Scientist: The surface this minibinder covers spans several strands, their neighboring loops and a helix, and is largely nonpolar with some polar side chains. It belongs to a CheW-like domain-containing protein from Pseudomonadota.

The target sequence is: MSKNAVVPTSKVGICSSELLTCRVGDQWLGLPVRHVREVVTPMQYTDMPLSADAVMGLINLRGRVITQLDVRRVIGLPPRTGSYYRVAIVETVSGEDFGLVMDAVGEVIELNPEHYEKTPKTLARVWQMVSDGVLKRDDHVLVLVDVERFITLTIADQQMQEIPALLN

The starting binder is: MNPDVRTDILPFNPDFTVFRVRFRFRYRGRRHRVTLPLPLPDPADLPAYIEENFRIILPLLDQ

Predicted structure:
């Protein structure tokens, strides 16, 4: 992870090197491939009215119940217009599975340290909160997403009042 | 409530801005784990919250 130190161009990367590109609104994201189990097309889902606002219901993926998080809602974009989307099934560091609902999923690329930059202050605040940096590409900036912080954002606005009393 | 369920409330970071509720249970001979981001509930409402969410989860598994 040393970008300011002399990082060898021989593939020492910030996150194990492979990224799945995804798009939400006009923003491209990079998800570490090691955390992506699969990408699925839209499935029928069941609403969860008491869950966090970003939750877009539950799906049954071959006998596994997966919680879907609507990335548009997480970052405050208007609702999707239409039925097209993709769901990236991700595993968090703590071993939990979630479905990240994206407007599109693109290709797998290698992280090139020479194009990496720390999260710019000009990036929208919500992206600053979840970013591990950006990768500059010819025609856009790819936000490198920390999956744990991304999922954490889903309820950050709900405050953590009295939550410690629920921990044993 | 239906089958016995273990519920864990899991912190994400030292500053604790988010919690997750993890439901762990066995149903029809299989082990299941479902994690939901938890909004900051009134602690008094947590048992009802768990029961209501579990009532929604089980029919999904009966397909």
């Amino acid at each position: 992870m040393s970008k300011n130190a002399v990082v060898p161009t021989s593939k020492v990367g910030i996150c194990s090197s492979e990224l799945l590109t995804c798009r939400v609104g006009d923003q491209w994201l990079g998800l570490p491939v090691r955390h992506v189990r699969e990408v699925v097309t839209p499935m029928q889902y069941t609403d969860m009215p008491l869950s966090a606002d970003a939750v877009m219901g539950l799906i049954n993926l071959r006998g596994r119940v997966i919680t879907q998080l609507d990335v548009r809602r997480v970052i405050g974009l208007p609702p999707r217009t239409g039925s097209y989307y993709r769901v990236a099934i991700v595993e968090t560091v703590s071993g939990e599975d979630f479905g990240l609902v994206m407007d599109a999923v693109g290709e797998v690329i290698e992280l090139n340290p020479e194009h990496y930059e720390k999260t710019p202050k000009t990036l929208a605040r919500v992206w600053q909160m979840v970013s591990d940096g950006v990768l500059k590409r010819d025609d856009h900036v790819l936000v490198l997403v920390d999956v744990e912080r991304f999922i954490t954002l889903t309820i950050a606005d709900q405050q953590m009042q009295e939550i410690p009393a629920l921990l044993n | 409530m239906n089958p016995d369920v273990r519920t864990d409330i899991l912190p994400f970071n030292p500053d604790f801005t988010v919690f997750r509720v993890r439901f762990r249970f066995r149903y029809r001979g299989r082990r299941h784990r479902v994690t939901l981001p938890l909004p900051l509930p009134d602690p008094a409402d947590l048992p009802a919250y768990i029961e209501e969410n579990f009532r929604i989860i089980l029919p999904l598994l009966d397909q």

How do we compare variants?

Colleague: Each step mutates the binder and is judged against the baseline, the best design so far. All structures and changes in binding are computed, not measured.

Scientist: We begin with methionine in place of Ile9 and glutamate in place of Leu46. Both original residues rest on the target's Leu166. What happens?

Colleague: Predicted binding is essentially unchanged, so the start remains the baseline. The binder shifts and neither new residue holds a contact, suggesting that those Leu166 contacts are replaceable.

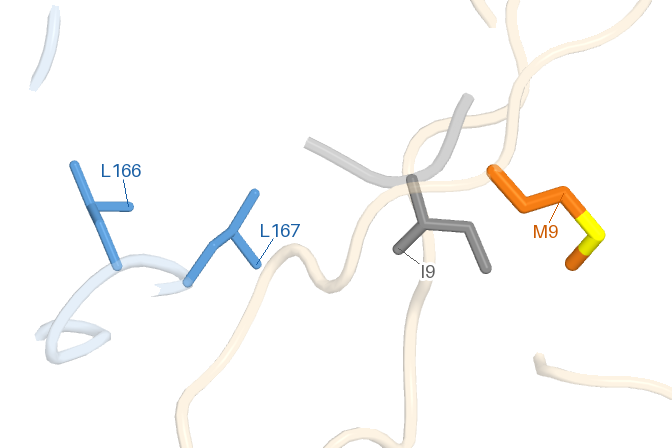
Methionine in place of Ile9 near target Leu166 and Leu167, with the old side chain gray, the new one orange and target residues blue. Here and below, any dashes link polar atoms that lie close in one sampled model; a bond that most other predictions lack is treated as absent in the text.

Scientist: What about valine in place of that same Ile9, with serine in place of Gln63, which grazes target Asn60?

Colleague: Again the prediction is level, and the baseline stays. The binder shifts, leaving both new residues without steady partners. Neither original side chain seems essential here.

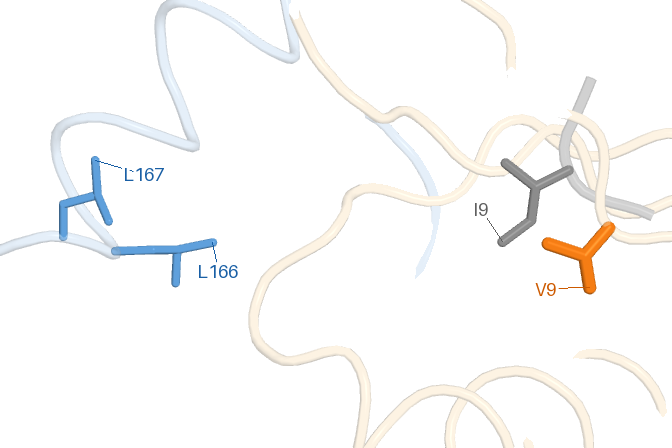
Valine in place of Ile9, near target Leu166 and Leu167.

Scientist: Next come glutamate in place of Phe12 and phenylalanine in place of Pro37. Phe12, in the first strand, touches target Ile151 and Thr152; Pro37, in the third, touches target Val55 and Ile155.

Colleague: That brings a large predicted gain, and both mutations enter the baseline. The binder repositions, with Phe37 nestled among target Val55, Leu69, Phe98, Ile151 and Ile155, its backbone hydrogen-bonded to that of target Ala52. Glu12 only skims the target's helix. The ring probably fills a hydrophobic pocket that proline cannot, though this step doesn't separate the two mutations.

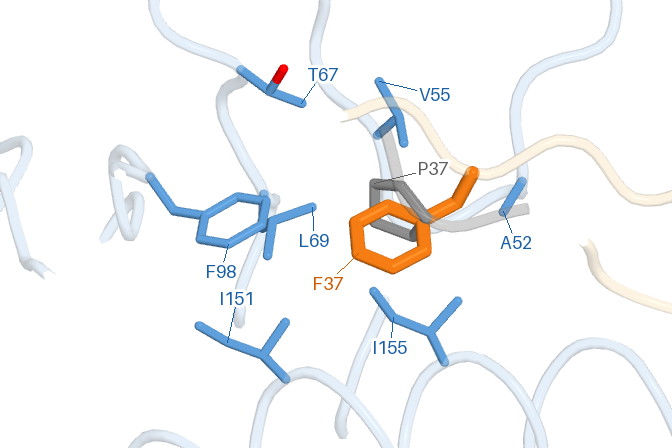
Phenylalanine in place of Pro37, among target Val55, Leu69, Phe98, Ile151 and Ile155.

Scientist: In the second strand, how about serine in place of Thr17 and asparagine in place of Arg22? Thr17 has no steady partner, while Arg22 forms a salt bridge with target Glu96.

Colleague: The predicted loss is large, and both are dropped. Ser17 stays free, and the short, neutral Asn22 hardly reaches Glu96. Losing the charge pair is the likely cause.

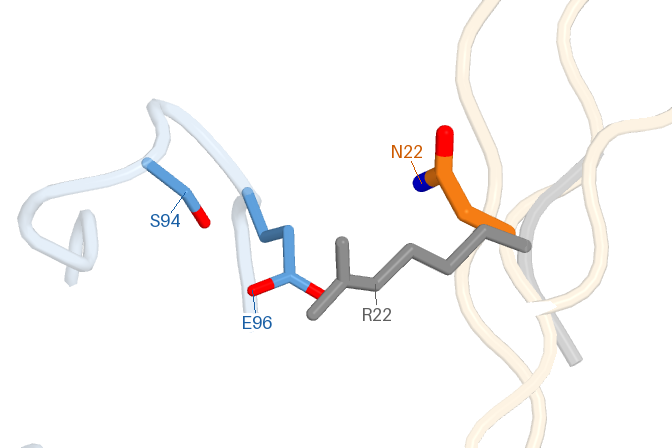
Asparagine in place of Arg22, near target Ser94 and Glu96.

Scientist: Suppose we have phenylalanine in place of Asn13, which lies against target Met160, and tryptophan in place of Glu52, a helix residue without a steady contact.

Colleague: Those are set aside after a large predicted loss. Phe13 touches target Ala156 and Met160, and Trp52 brushes target Leu50. Binder Arg20 loses its salt bridge to target Glu96, which may contribute, but the contacts don't identify the costly mutation.

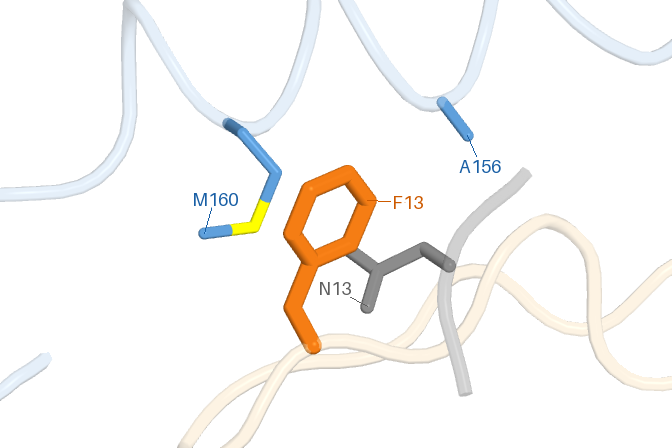
Phenylalanine in place of Asn13 near target Ala156 and Met160, with the old binder overlaid on the new pose.

Scientist: And proline in place of Phe37, the pocket residue, with valine in place of Pro39, which contacts target Ser51, Ala52 and Gln159?

Colleague: A loss is predicted, so the baseline holds. The binder shifts, and Val39 makes a backbone hydrogen bond to target Leu50. Pro37 keeps the bond to Ala52 but misses target Leu69, Phe98 and Ile151, which suggests the ring's packing matters.

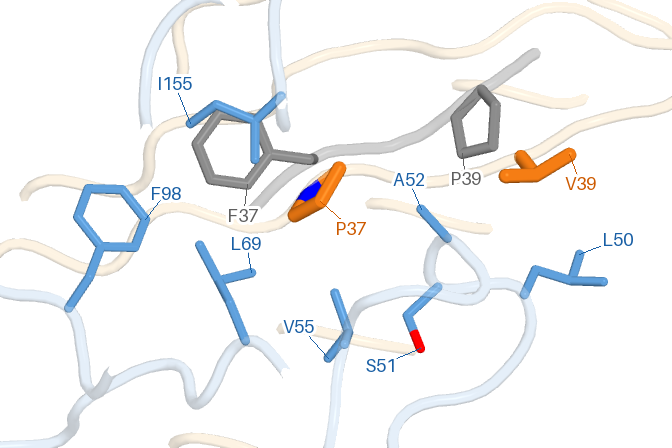
Proline in place of Phe37 and valine in place of Pro39, near target Leu50, Ala52, Val55 and Phe98.

Scientist: Now valine in place of Pro39 comes with valine in place of Leu60. That helix leucine touches target Thr46, Leu58 and Val65, and its backbone bonds to target Asn60.

Colleague: This pair gives a predicted gain and joins the baseline. Val60 keeps those contacts and also packs against Asn60. Val39 again bonds to the backbone of target Leu50, plausibly because valine has the amide hydrogen that proline lacks. Either mutation could carry the benefit.

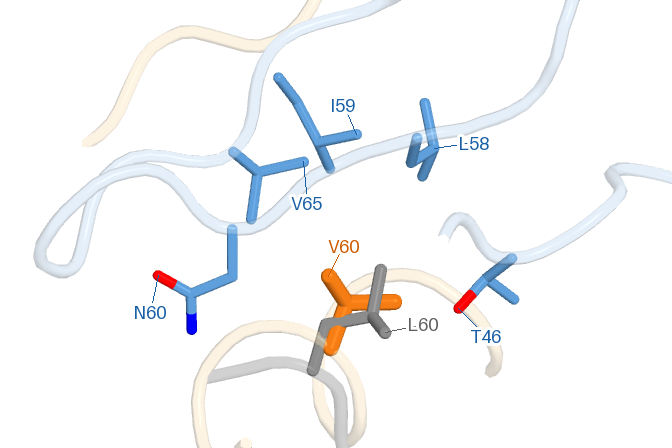
Valine in place of Leu60, near target Thr46, Leu58, Asn60 and Val65.

Scientist: What follows from histidine in place of Arg22, the partner of target Glu96, and tyrosine in place of Phe37 in the pocket?

Colleague: A large predicted loss, so neither stays. His22 hydrogen-bonds to Glu96 without a salt bridge, while Tyr37 keeps the phenylalanine's contacts. A mostly neutral histidine may be a poor substitute for arginine, and burying a hydroxyl among hydrophobic residues may also cost.

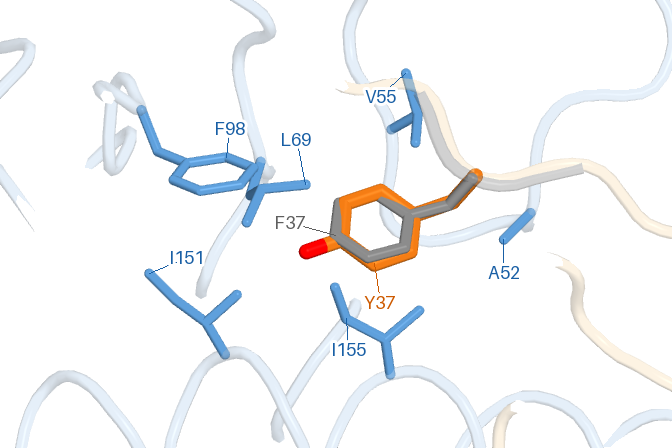
Tyrosine in place of Phe37, among target Val55, Leu69, Phe98 and Ile155.

Scientist: Take isoleucine in place of Asp15, a loop residue with no steady partner, and tyrosine in place of Ile57, which meets target Val65 from the helix.

Colleague: The baseline stands, as the predicted loss is large. Ile15 makes no lasting contact, and Tyr57 lies against target Leu58 instead of Val65. The ring may fit poorly there, or the loop may need its aspartate.

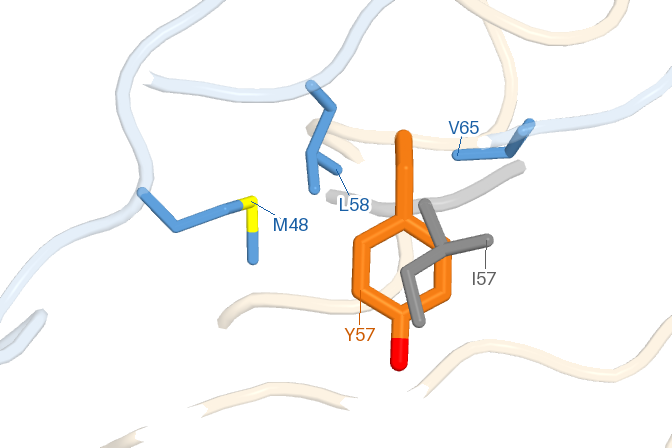
Tyrosine in place of Ile57, near target Met48, Leu58 and Val65.

Scientist: What of glutamate in place of that Ile57, plus tyrosine in place of Phe16, which has no steady contact in this baseline?

Colleague: That also gives a large predicted loss and is discarded. The binder shifts, and neither new residue engages the target. Both replacements for Ile57 give up its contact with target Val65, hinting that an aliphatic side chain suits this position, though neither comes alone.

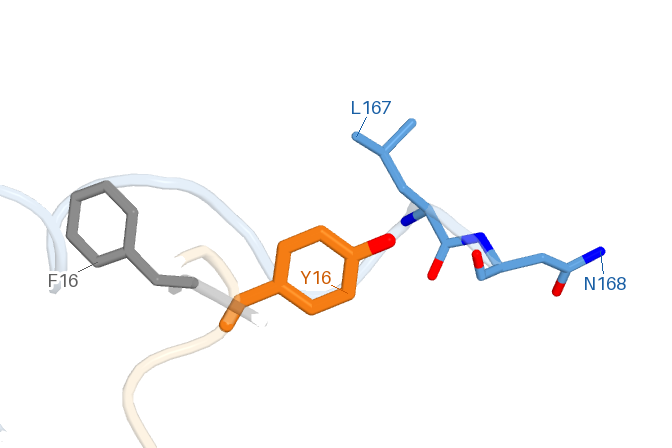
Tyrosine in place of Phe16 near target Leu167 and Asn168, with the old binder overlaid on the new pose.

Scientist: Then aspartate in place of Glu12, now without a partner, and isoleucine in place of Gln63, which skims target Thr46 and Asn60?

Colleague: The prediction is a loss, and neither is kept. Contacts at both positions look as before. Binder Asn13 and Val18 let go of target Ala156, but the cause of the result is unclear.

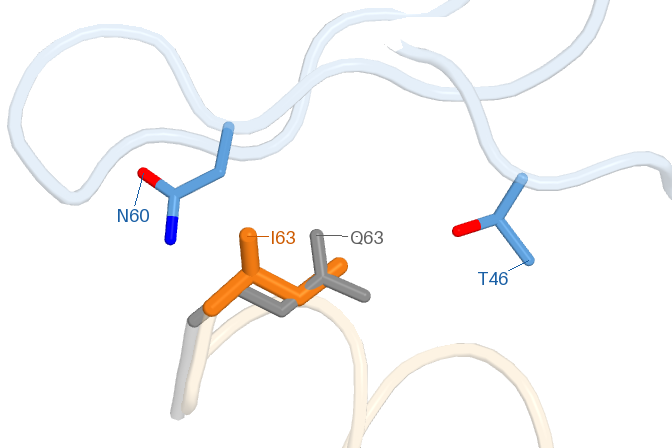
Isoleucine in place of Gln63, near target Thr46 and Asn60.

Scientist: Consider leucine in place of Pro14, a loop residue with no lasting contact, and isoleucine in place of Val18, which rests on target Ala156.

Colleague: They bring a predicted loss and are left out. Ile18 reaches target Ile155, Ala156 and Gln159, so touching more residues is no guarantee. Its bulk may disturb nearby packing, or the loop may miss proline's rigidity.

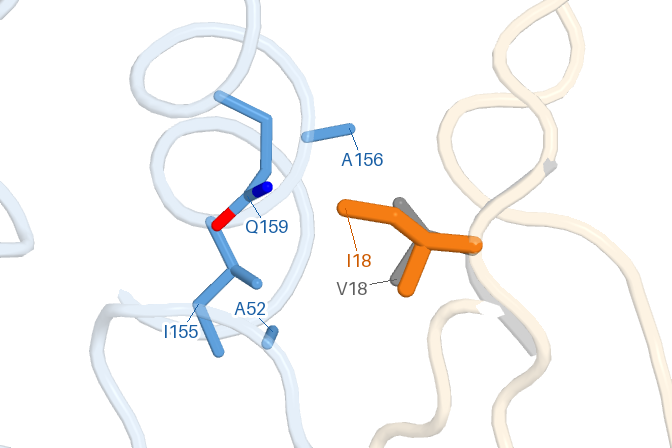
Isoleucine in place of Val18, near target Ile155, Ala156 and Gln159.

Scientist: How do histidine in place of Arg20 and valine in place of Thr35 fare? Arg20 now only grazes target Glu96, Glu148 and Thr152. Thr35 touches target Glu96 and Phe98, hydrogen-bonds to that glutamate, and bonds through its backbone to target Thr67.

Colleague: With a predicted loss, they leave the baseline unchanged. Val35 preserves the packing and backbone bond but has no hydroxyl for Glu96. His20 gains a hydrogen bond to Glu96, apparently without compensating.

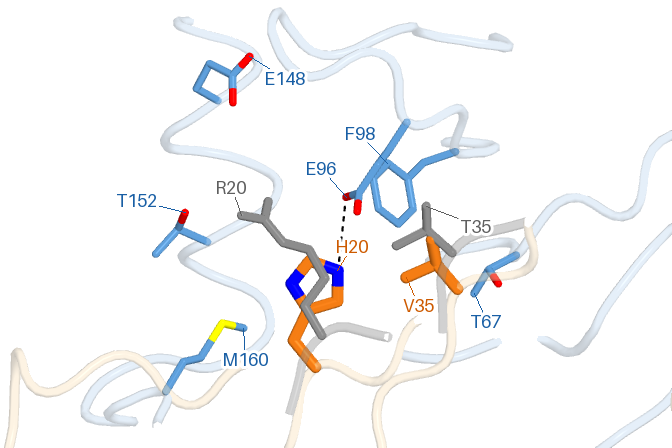
Valine in place of Thr35 and histidine in place of Arg20, near target Thr67, Glu96 and Phe98.

Scientist: And glycine in place of Pro11, which brushes target Thr152, Leu153 and Ala156, with alanine in place of Tyr49, which lies on target Leu50?

Colleague: A large gain is predicted, and both are carried forward. The new residues hardly touch the target, but binder Glu52 and Asn53 now meet target Pro49, with Asn53 hydrogen-bonding to its backbone. Removing the tyrosine may let the helix settle closer, and glycine may relax the first strand. Binder Asn13 lets go of Ala156 here too, so that alone is unlikely to explain earlier losses.

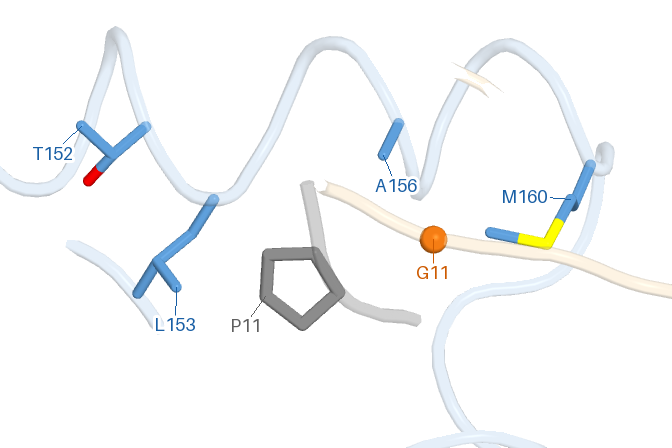
Glycine in place of Pro11, near target Thr152, Leu153, Ala156 and Met160.

Scientist: What about proline in place of Met1 and glutamate in place of Arg26? Neither original has a steady target contact.

Colleague: Predicted binding holds about even, and the baseline is retained. The replacements also stay clear of the target, presumably why they matter little.

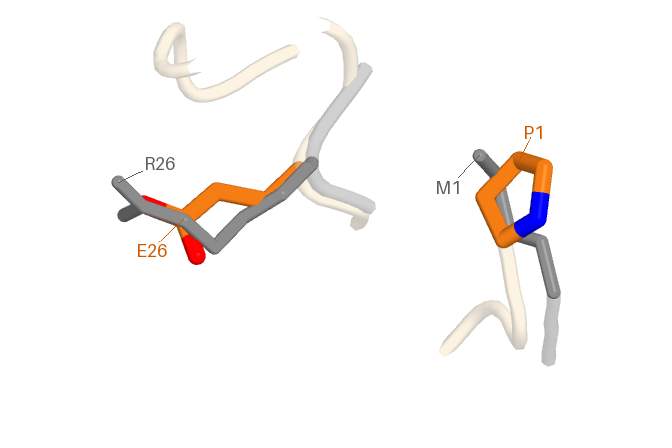
Proline in place of Met1 and glutamate in place of Arg26, with no target residue close enough to draw.

Scientist: Then there is threonine in place of Phe16, which now lies against target Gln159 and Met160, and tyrosine in place of Leu40, which touches target Leu50.

Colleague: That step is a predicted loss and isn't adopted. Thr16 only grazes Met160. Tyr40 still touches Leu50, but the binder's helix loses its Glu52 and Asn53 contacts with target Pro49. Reduced packing at position 16 or crowding at 40 could be responsible.

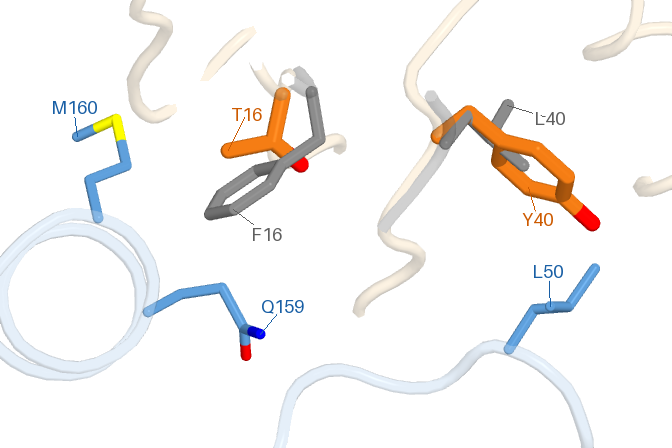
Threonine in place of Phe16 and tyrosine in place of Leu40, near target Leu50, Gln159 and Met160.

Scientist: Which design is best overall?

Colleague: The one carrying Gly11, Glu12, Phe37, Val39, Ala49 and Val60. It shows a large predicted gain over the start, with a confidently modelled interface.

Its sequence is: MNPDVRTDILGENPDFTVFRVRFRFRYRGRRHRVTLFLVLPDPADLPAAIEENFRIILPVLDQ

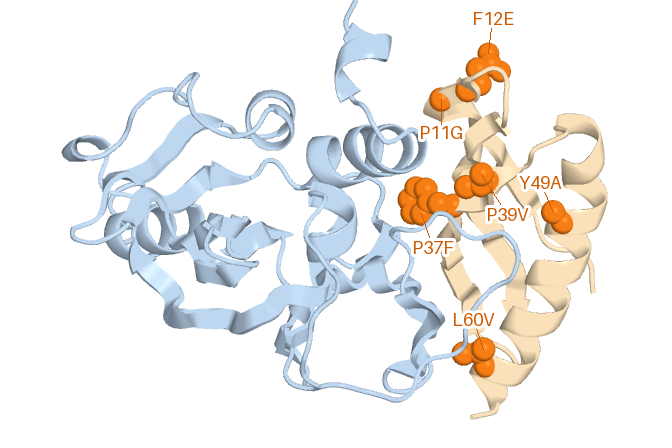
The whole final complex, with the target pale blue, the binder pale orange and side chains that differ from the start as orange spheres.

Scientist: So what does this target want from a binder?

Colleague: The predictions favor a third strand whose backbone bonds to target Thr67, Ala52 and Leu50, through binder Thr35, Phe37 and Val39 respectively. They favor phenylalanine in the hydrophobic pocket, and both Arg22's charge and Thr35's hydroxyl facing target Glu96. Along the binder's helix, they favor a small residue at 49, Asn53 against target Pro49, and aliphatic residues at 57 and 60. Binder Phe16 and Val18 cover the target's helix.

They disfavor proline or tyrosine at 37, neutral replacements at 22, tyrosine or glutamate at 57, and added bulk at 13, 18, 40 or 52. Because the mutations come in pairs, each single-position preference remains an inference.